The target is tRNA 2-thiouridine synthesizing protein E from Paucidesulfovibrio.

Target sequence: MATVEFNGKSFEVDEDGFLQSFDGWNPDWVEYVKEQEGIAEITDDHQKVIEFLQDYYKKNGIAPMVRILSKVTGFKLKQIYELFPSGPGKGACKMAGLPKPTGCV

Starting nanobody, numbered sequentially along the chain: QVQLQESGGGLVQSGGSLRLSCAASRNISSLNSIGWYRQAPGNQRELVASIMSLGFELYVDSVKGRFTISRDIAENTVYLQMNSLNPEDTAVYYCKGRLYEPDTYYEYWGKGTQVTVSS

Here is the predicted structure of the unmutated complex.
Amino acid sequence: MATVEFNGKSFEVDEDGFLQSFDGWNPDWVEYVKEQEGIAEITDDHQKVIEFLQDYYKKNGIAPMVRILSKVTGFKLKQIYELFPSGPGKGACKMAGLPKPTGCV
Amino acid sequence: QVQLQESGGGLVQSGGSLRLSCAASRNISSLNSIGWYRQAPGNQRELVASIMSLGFELYVDSVKGRFTISRDIAENTVYLQMNSLNPEDTAVYYCKGRLYEPDTYYEYWGKGTQVTVSS
């Protein structure tokens, strides 16, 4: 178990930097991962991806497959990498606060 | 089906303040996000501010520090407090909600409210 400190908040993470539990997510986690990914600015497109990932995880207990993420959000894989340099798993799912993915991402 | 009704627009002098309201026909905590967009004549509709159900707030750079989005869950209403207004903020302001259902999503728009900032 490891801890990340950011903006006066503590986050419990696994060895790959994912939150140990989705319940540990708060908005400052978005800013932390934004800096880690080198993203200049969080946009409406980023928000669309994050909110879908969180909704899907809350309903299904796992991350969606990339095909499902793309279908619902309308973003192709290339566009997802443009938004999240580390891709749908290490980038988008991590920012959304999902634990280390067990599904396709 | 979600219905959104904006109010609070009007004419204000540069430097002034307005507070916009968006009343929703259903519990706004069930929306995955809700927010404000604006459209000035001759331009495309652009994001102003949005808030996710879990509290992440997003603002376009031109309004950061001047505008604040907030929610009143009990009243099913979302607010946009607009301070230090300038003529470039003149636009029709729209409330938008997003809701996910199994394998799809819906976006709901209000009819808009005019904000005019005089110099």

Every structure and binding effect described here is a prediction from computation, and none has been measured.

## Candidate 1

Tyr100→Phe/Tyr105→Leu, both in CDR3, is predicted to destabilize the complex severely. Originally, Tyr100 lies against target Glu51, Phe52, Asp55 and Val72, and both tyrosines hydrogen-bond to target Lys48, Tyr100 through that residue's backbone. The substitutions remove both hydroxyls and one ring, and no reliable pose emerges.

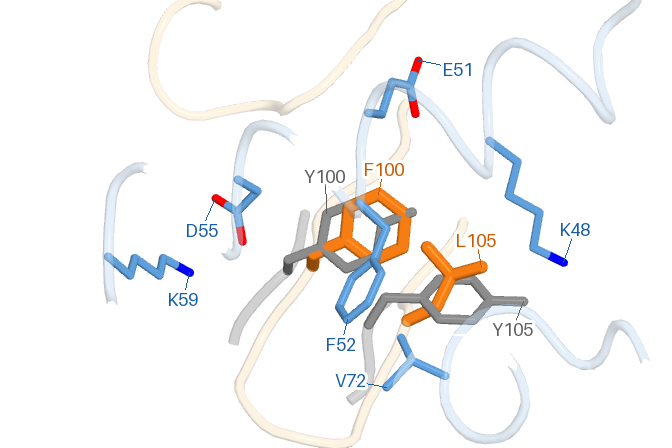
Tyr100→Phe/Tyr105→Leu near target Lys48, Phe52 and Val72, with old side chains gray, new ones orange and target residues blue. Dashes in these pictures mark polar contacts in a single prediction; the text counts only contacts that most of the models share.

## Candidate 2

Leu54→Asp/Arg98→His is computed to be highly unfavorable. CDR2's Leu54 normally rests on target Phe22 and Trp25, while CDR3's Arg98 forms salt bridges with target Asp44 and Glu51. The variant cannot be placed with confidence. A carboxylate probably suits the aromatic patch poorly, and histidine is shorter than arginine and mostly neutral.

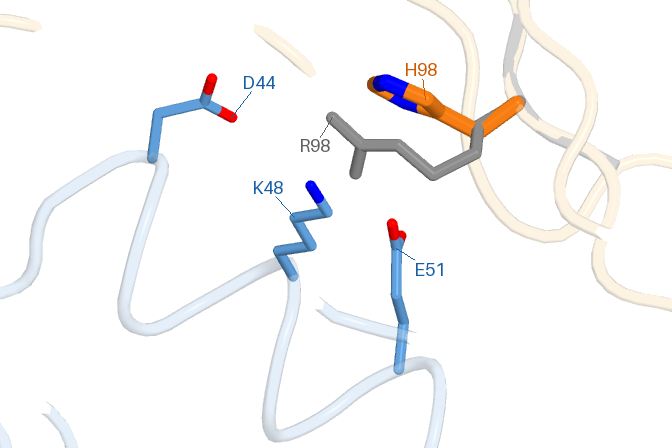
Arg98→His overlaid on the earlier pose, beside target Asp44, Lys48 and Glu51.

## Candidate 3

Phe56→Tyr in CDR2 is predicted to stabilize the complex greatly. The ring stays against target Pro27, Val30 and Ile42 and now hydrogen-bonds to target Glu31, while binder Asn32 gains contact with target Glu51. The hydroxyl likely helps by reaching a polar partner without sacrificing hydrophobic packing. This becomes the parent sequence.

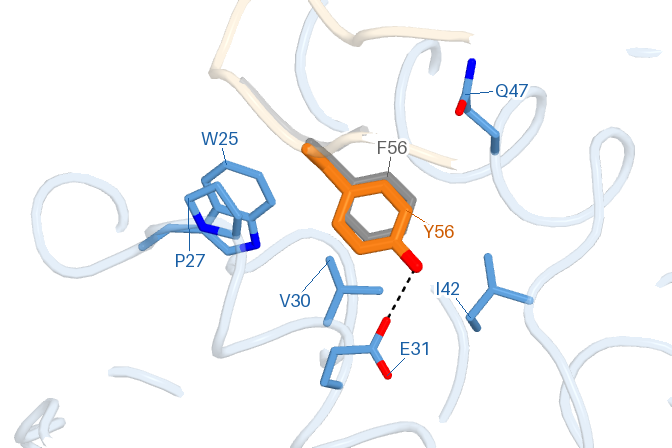
Phe56→Tyr among target Pro27, Val30, Glu31 and Ile42.

## Candidate 4

For Ser33→Arg/Tyr100→Val, the computed effect is strongly unfavorable. In CDR1, Arg33 replaces serine's hydrogen bond to target Glu51 with salt bridges to Asp44 and Glu51 and a hydrogen bond to Gln47. Val100, however, gives up tyrosine's links to target Lys48, Lys59 and Val72, and binder Tyr37 loses its hydrogen bond to target Asp44. These losses may outweigh the new charge pairing.

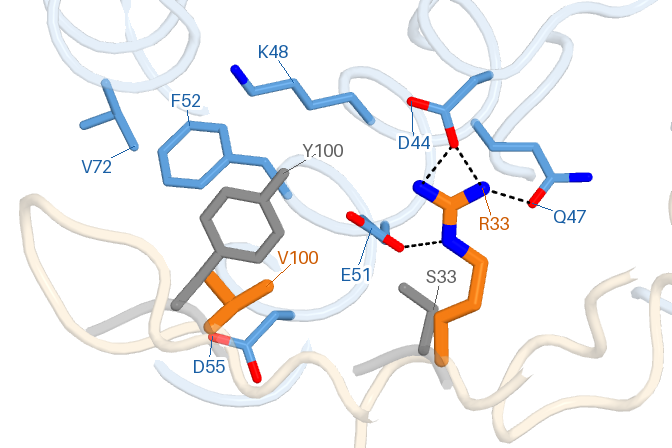
Ser33→Arg/Tyr100→Val with target Asp44, Gln47, Glu51, Phe52 and Val72.

## Candidate 5

Tyr105→Leu alone brings a large predicted destabilization. In the parent sequence, this CDR3 ring leans on target Lys48; with leucine, the binding mode is uncertain. A flat aromatic face may cover the lysine's aliphatic stem better than a branched chain. This substitution could account for candidate 1 by itself.

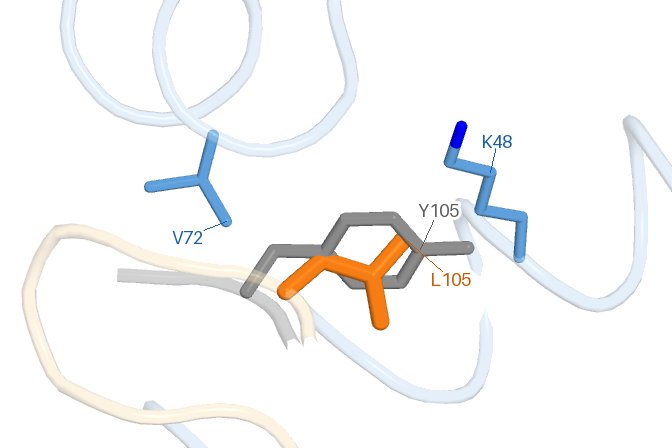
Tyr105→Leu beside target Lys48 and Val72.

## Candidate 6

Pro102→Ala/Asp103→Gly is computed to be very unfavorable. Both CDR3 residues only graze target Val72, so lost contacts hardly explain why the variant finds no dependable pose. Removing proline and adding glycine may leave the loop too flexible.

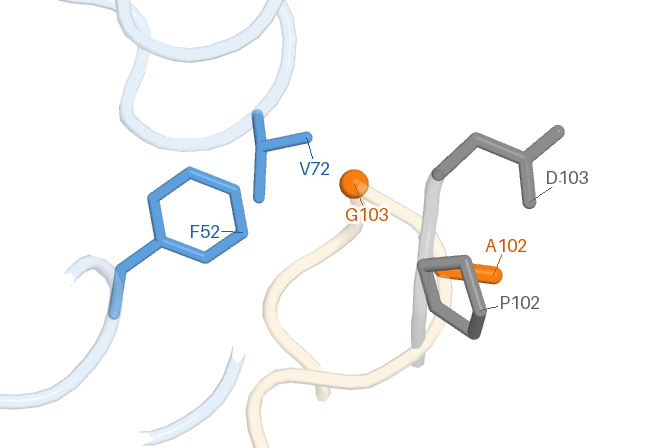
Pro102→Ala/Asp103→Gly superimposed on the earlier pose, near target Phe52 and Val72.

## Candidate 7

Asn32→Leu/Ser50→Phe is predicted to destabilize the complex sharply. Asn32 in CDR1 ordinarily hydrogen-bonds to target Asp55, and Ser50 in CDR2 to target Gln47. Neither replacement side chain can do so, and phenylalanine adds considerable bulk. Either could be why no convincing pose forms.

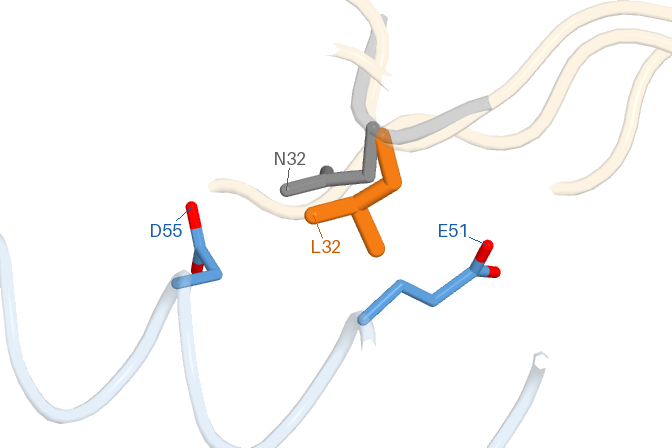
Asn32→Leu laid onto the earlier pose, with target Glu51 and Asp55.

## Candidate 8

Met52→His/Arg98→Tyr comes out as strongly unfavorable in the calculation. CDR2's flexible Met52 fits against target Gln47, Ile50 and Glu51, where a rigid, polar ring may sit badly. Tyrosine also lacks the charge that pairs Arg98 with target Asp44 and Glu51. The variant's placement is unresolved.

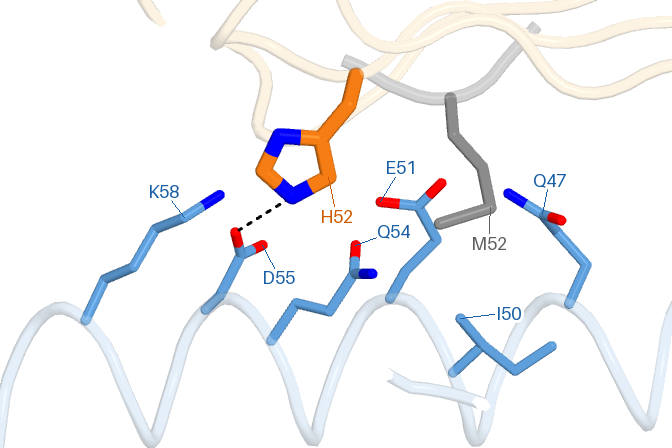
Met52→His beside target Gln47, Ile50 and Glu51.

## Candidate 9

Asn32→Lys is predicted to destabilize the complex. This CDR1 position still touches target Glu51 and Asp55, and its hydrogen bond to Asp55 becomes a salt bridge, but binder Arg98 loses its packing against target Glu51. An exposed ion pair may not repay the cost of ordering and desolvating a long side chain.

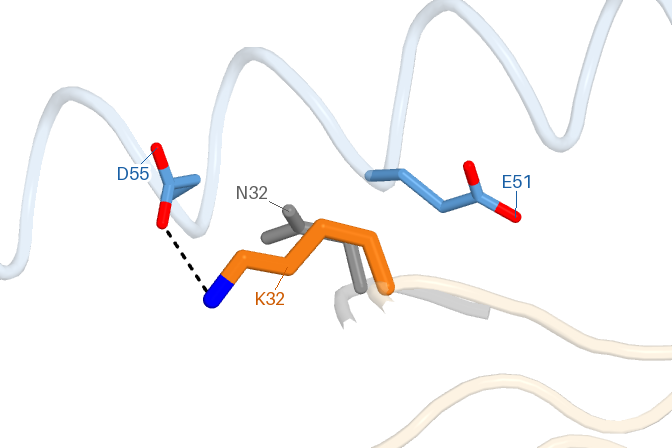
Asn32→Lys facing target Glu51 and Asp55.

## Candidate 10

Tyr56→Leu/Arg98→Tyr carries a large computed penalty. Leucine removes the CDR2 ring that covers target Pro27, Val30 and Ile42, along with the hydroxyl that reaches Glu31. Position 98 again loses the charge facing target Asp44 and Glu51. No trustworthy pose results, and the two effects cannot be separated.

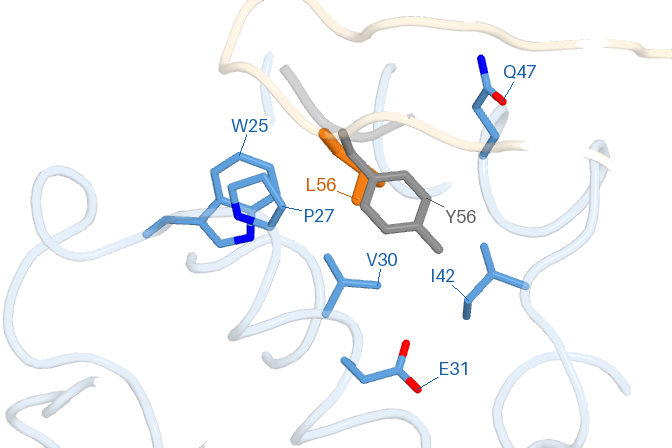
Tyr56→Leu with target Pro27, Val30, Glu31 and Ile42.

## Candidate 11

Asp103→Leu/Thr104→Lys in CDR3 is computed to be favorable. Where Asp103 only brushed target Val72, Leu103 settles against the target's Tyr56. Position 104 makes no persistent contact before or after. Added hydrophobic contact is a plausible cause, though the pair also makes the loop more positive. Both substitutions enter the parent sequence.

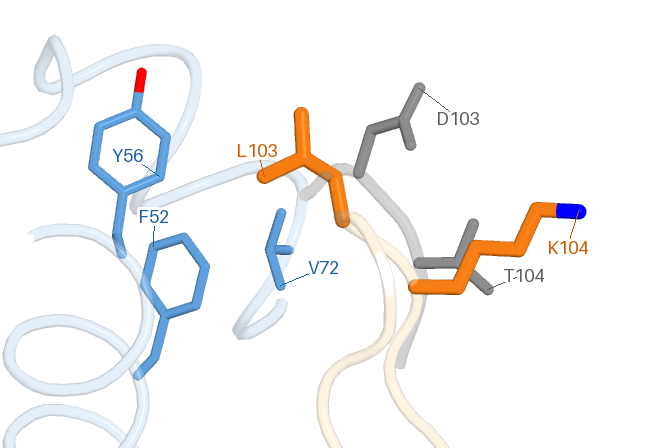
Asp103→Leu/Thr104→Lys near target Phe52, Tyr56 and Val72.

## Candidate 12

With Tyr56→Trp/Arg98→Ala, the complex is predicted to be less stable. The larger CDR2 ring keeps the hydrophobic contacts and extends to target Trp25, Gln47 and Ile50, but loses the hydrogen bond to Glu31. Ala98 forfeits the salt bridges to target Asp44 and Glu51, and binder Met52 loses contact with target Ile50. Broader packing apparently fails to offset these losses.

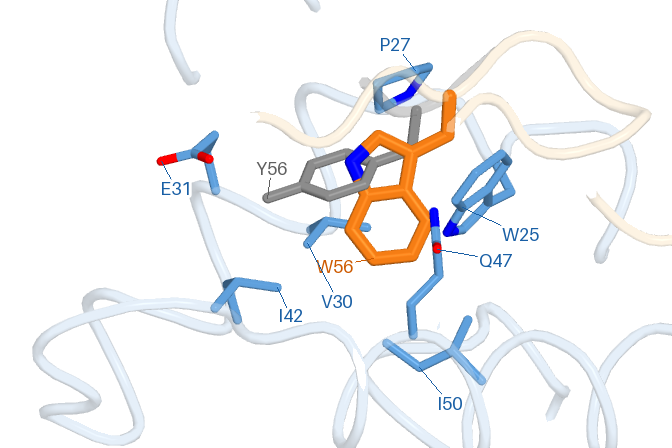
Tyr56→Trp among target Trp25, Pro27, Val30, Glu31, Ile42 and Ile50.

## Candidate 13

Leu54→Arg/Leu58→Val in CDR2 is predicted to destabilize the complex substantially. Arg54 still meets target Phe22 and Trp25, and Val58 still meets target Ile42, Thr43 and Gln47, so the contacts do not explain the result. Charge on a hydrophobic patch or looser packing by valine might contribute.

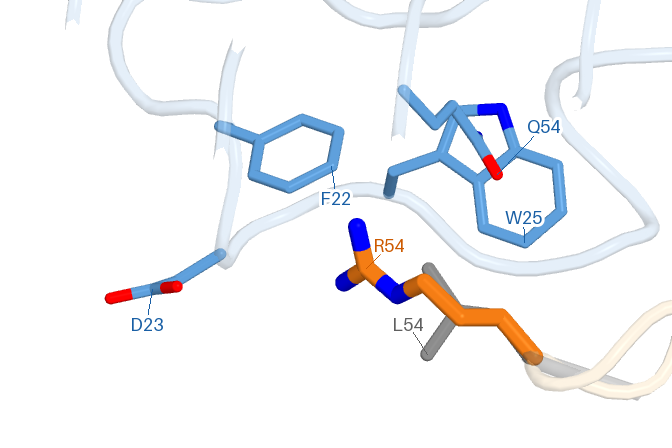
Leu54→Arg against target Phe22 and Trp25.

## Candidate 14

The computed effect of Asn32→His/Tyr105→Glu is severely unfavorable. Histidine replaces the CDR1 amide bonded to target Asp55, and glutamate replaces the CDR3 ring on target Lys48. The pose is uncertain, even though glutamate could in principle pair with lysine. As with Tyr105→Leu, losing the ring may be the problem.

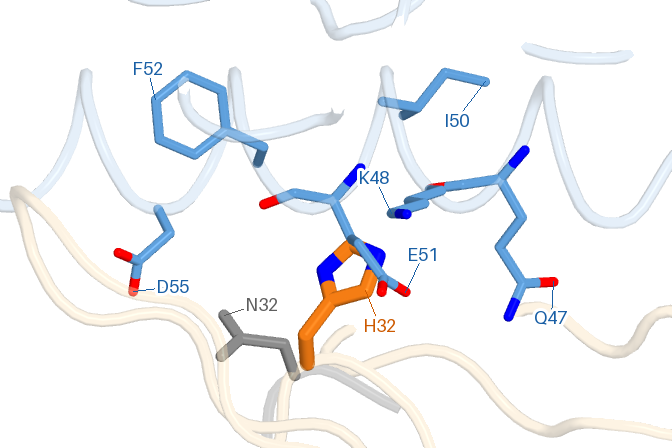
Asn32→His mapped onto the earlier pose, near target Glu51 and Asp55.

## Candidate 15

Asn32→Arg/Gly55→Tyr is predicted to destabilize the complex considerably. Arg32 trades asparagine's hydrogen bond to target Asp55 for a salt bridge and also bonds to Gln54. In CDR2, Gly55 just skimmed target Pro27, and Tyr55 finds no lasting partner. The binder shifts, taking its Leu54 off target Phe22 and Trp25 and its Tyr56 off target Val30. Disruption of this hydrophobic patch probably outweighs the polar gains.

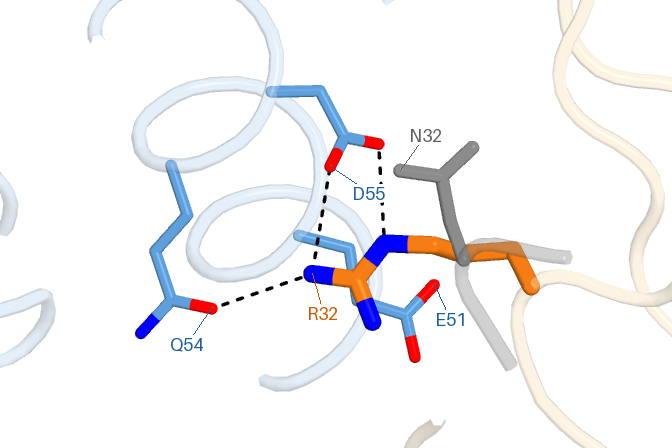
Asn32→Arg with target Glu51, Gln54 and Asp55.

## Candidate 16

Ile34→Val/Tyr100→Phe is predicted to stabilize the complex. Position 34 in CDR1 has no steady target contact in either form. In CDR3, Phe100 loses the hydrogen bond to the backbone of target Lys48, but keeps its packing on Glu51, Phe52 and Val72 and its own backbone bond to Lys59. The hydroxyl thus seems dispensable, although the contacts do not explain the gain or show which substitution supplies it. Both are kept.

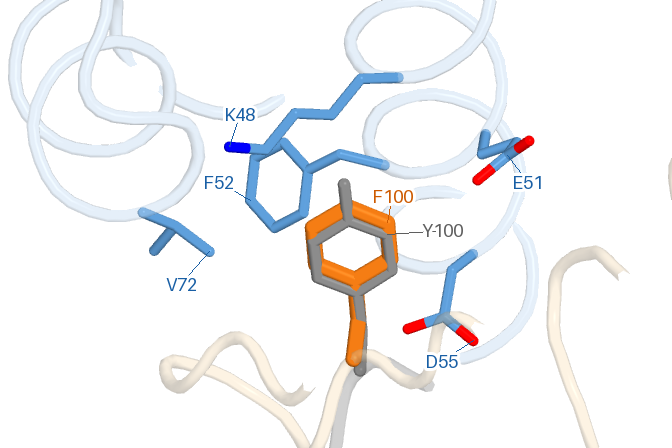
Tyr100→Phe beside target Lys48, Glu51, Phe52 and Val72.

## What the target wants

The best design is candidate 16, which carries Ile34→Val/Phe56→Tyr/Tyr100→Phe/Asp103→Leu/Thr104→Lys. It is computed to be far more favorable than the starting nanobody, and its interface is modelled with confidence.

Final sequence: QVQLQESGGGLVQSGGSLRLSCAASRNISSLNSVGWYRQAPGNQRELVASIMSLGYELYVDSVKGRFTISRDIAENTVYLQMNSLNPEDTAVYYCKGRLFEPLKYYEYWGKGTQVTVSS

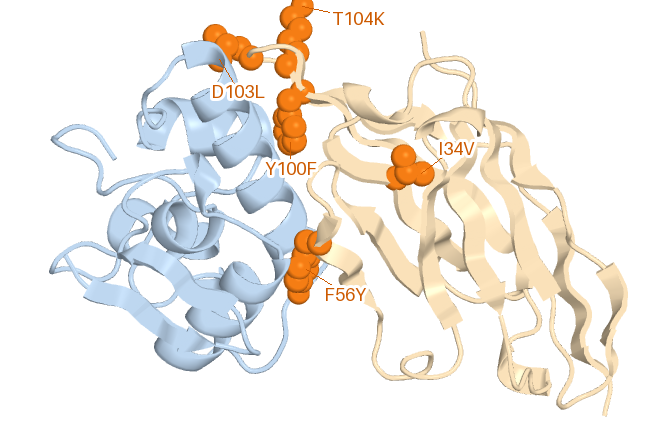
The final complex, with the target pale blue, the binder pale orange and the side chains that differ from the start as orange spheres.

In CDR2, the predictions favor hydrophobic side chains at binder positions 52, 54 and 58, covering target Ile50, the Phe22/Trp25 patch and Ile42, respectively. Tyrosine at binder position 56 is the only gain traced to a single substitution, and it combines ring packing with a hydrogen bond to target Glu31.

Along the target helix bearing Asp44, Gln47, Glu51 and Asp55, they favor binder Arg98 for the salt bridges, compact polar residues at 32, 33 and 50, and framework Tyr37 for its hydrogen bond to target Asp44. In the rest of CDR3, they favor aromatic rings at 100 and 105, facing target Phe52 and Lys48, and leucine at 103, which rests on target Val72 in the final model.

The predictions argue against removing the ring at binder position 105 or placing lysine at 32. With less certainty, because these changes came only in pairs, they also discourage replacing Arg98, charging position 54, enlarging Ser33, Ser50 or Gly55, and loosening the loop around Pro102. A new salt bridge does not by itself ensure a more stable predicted complex.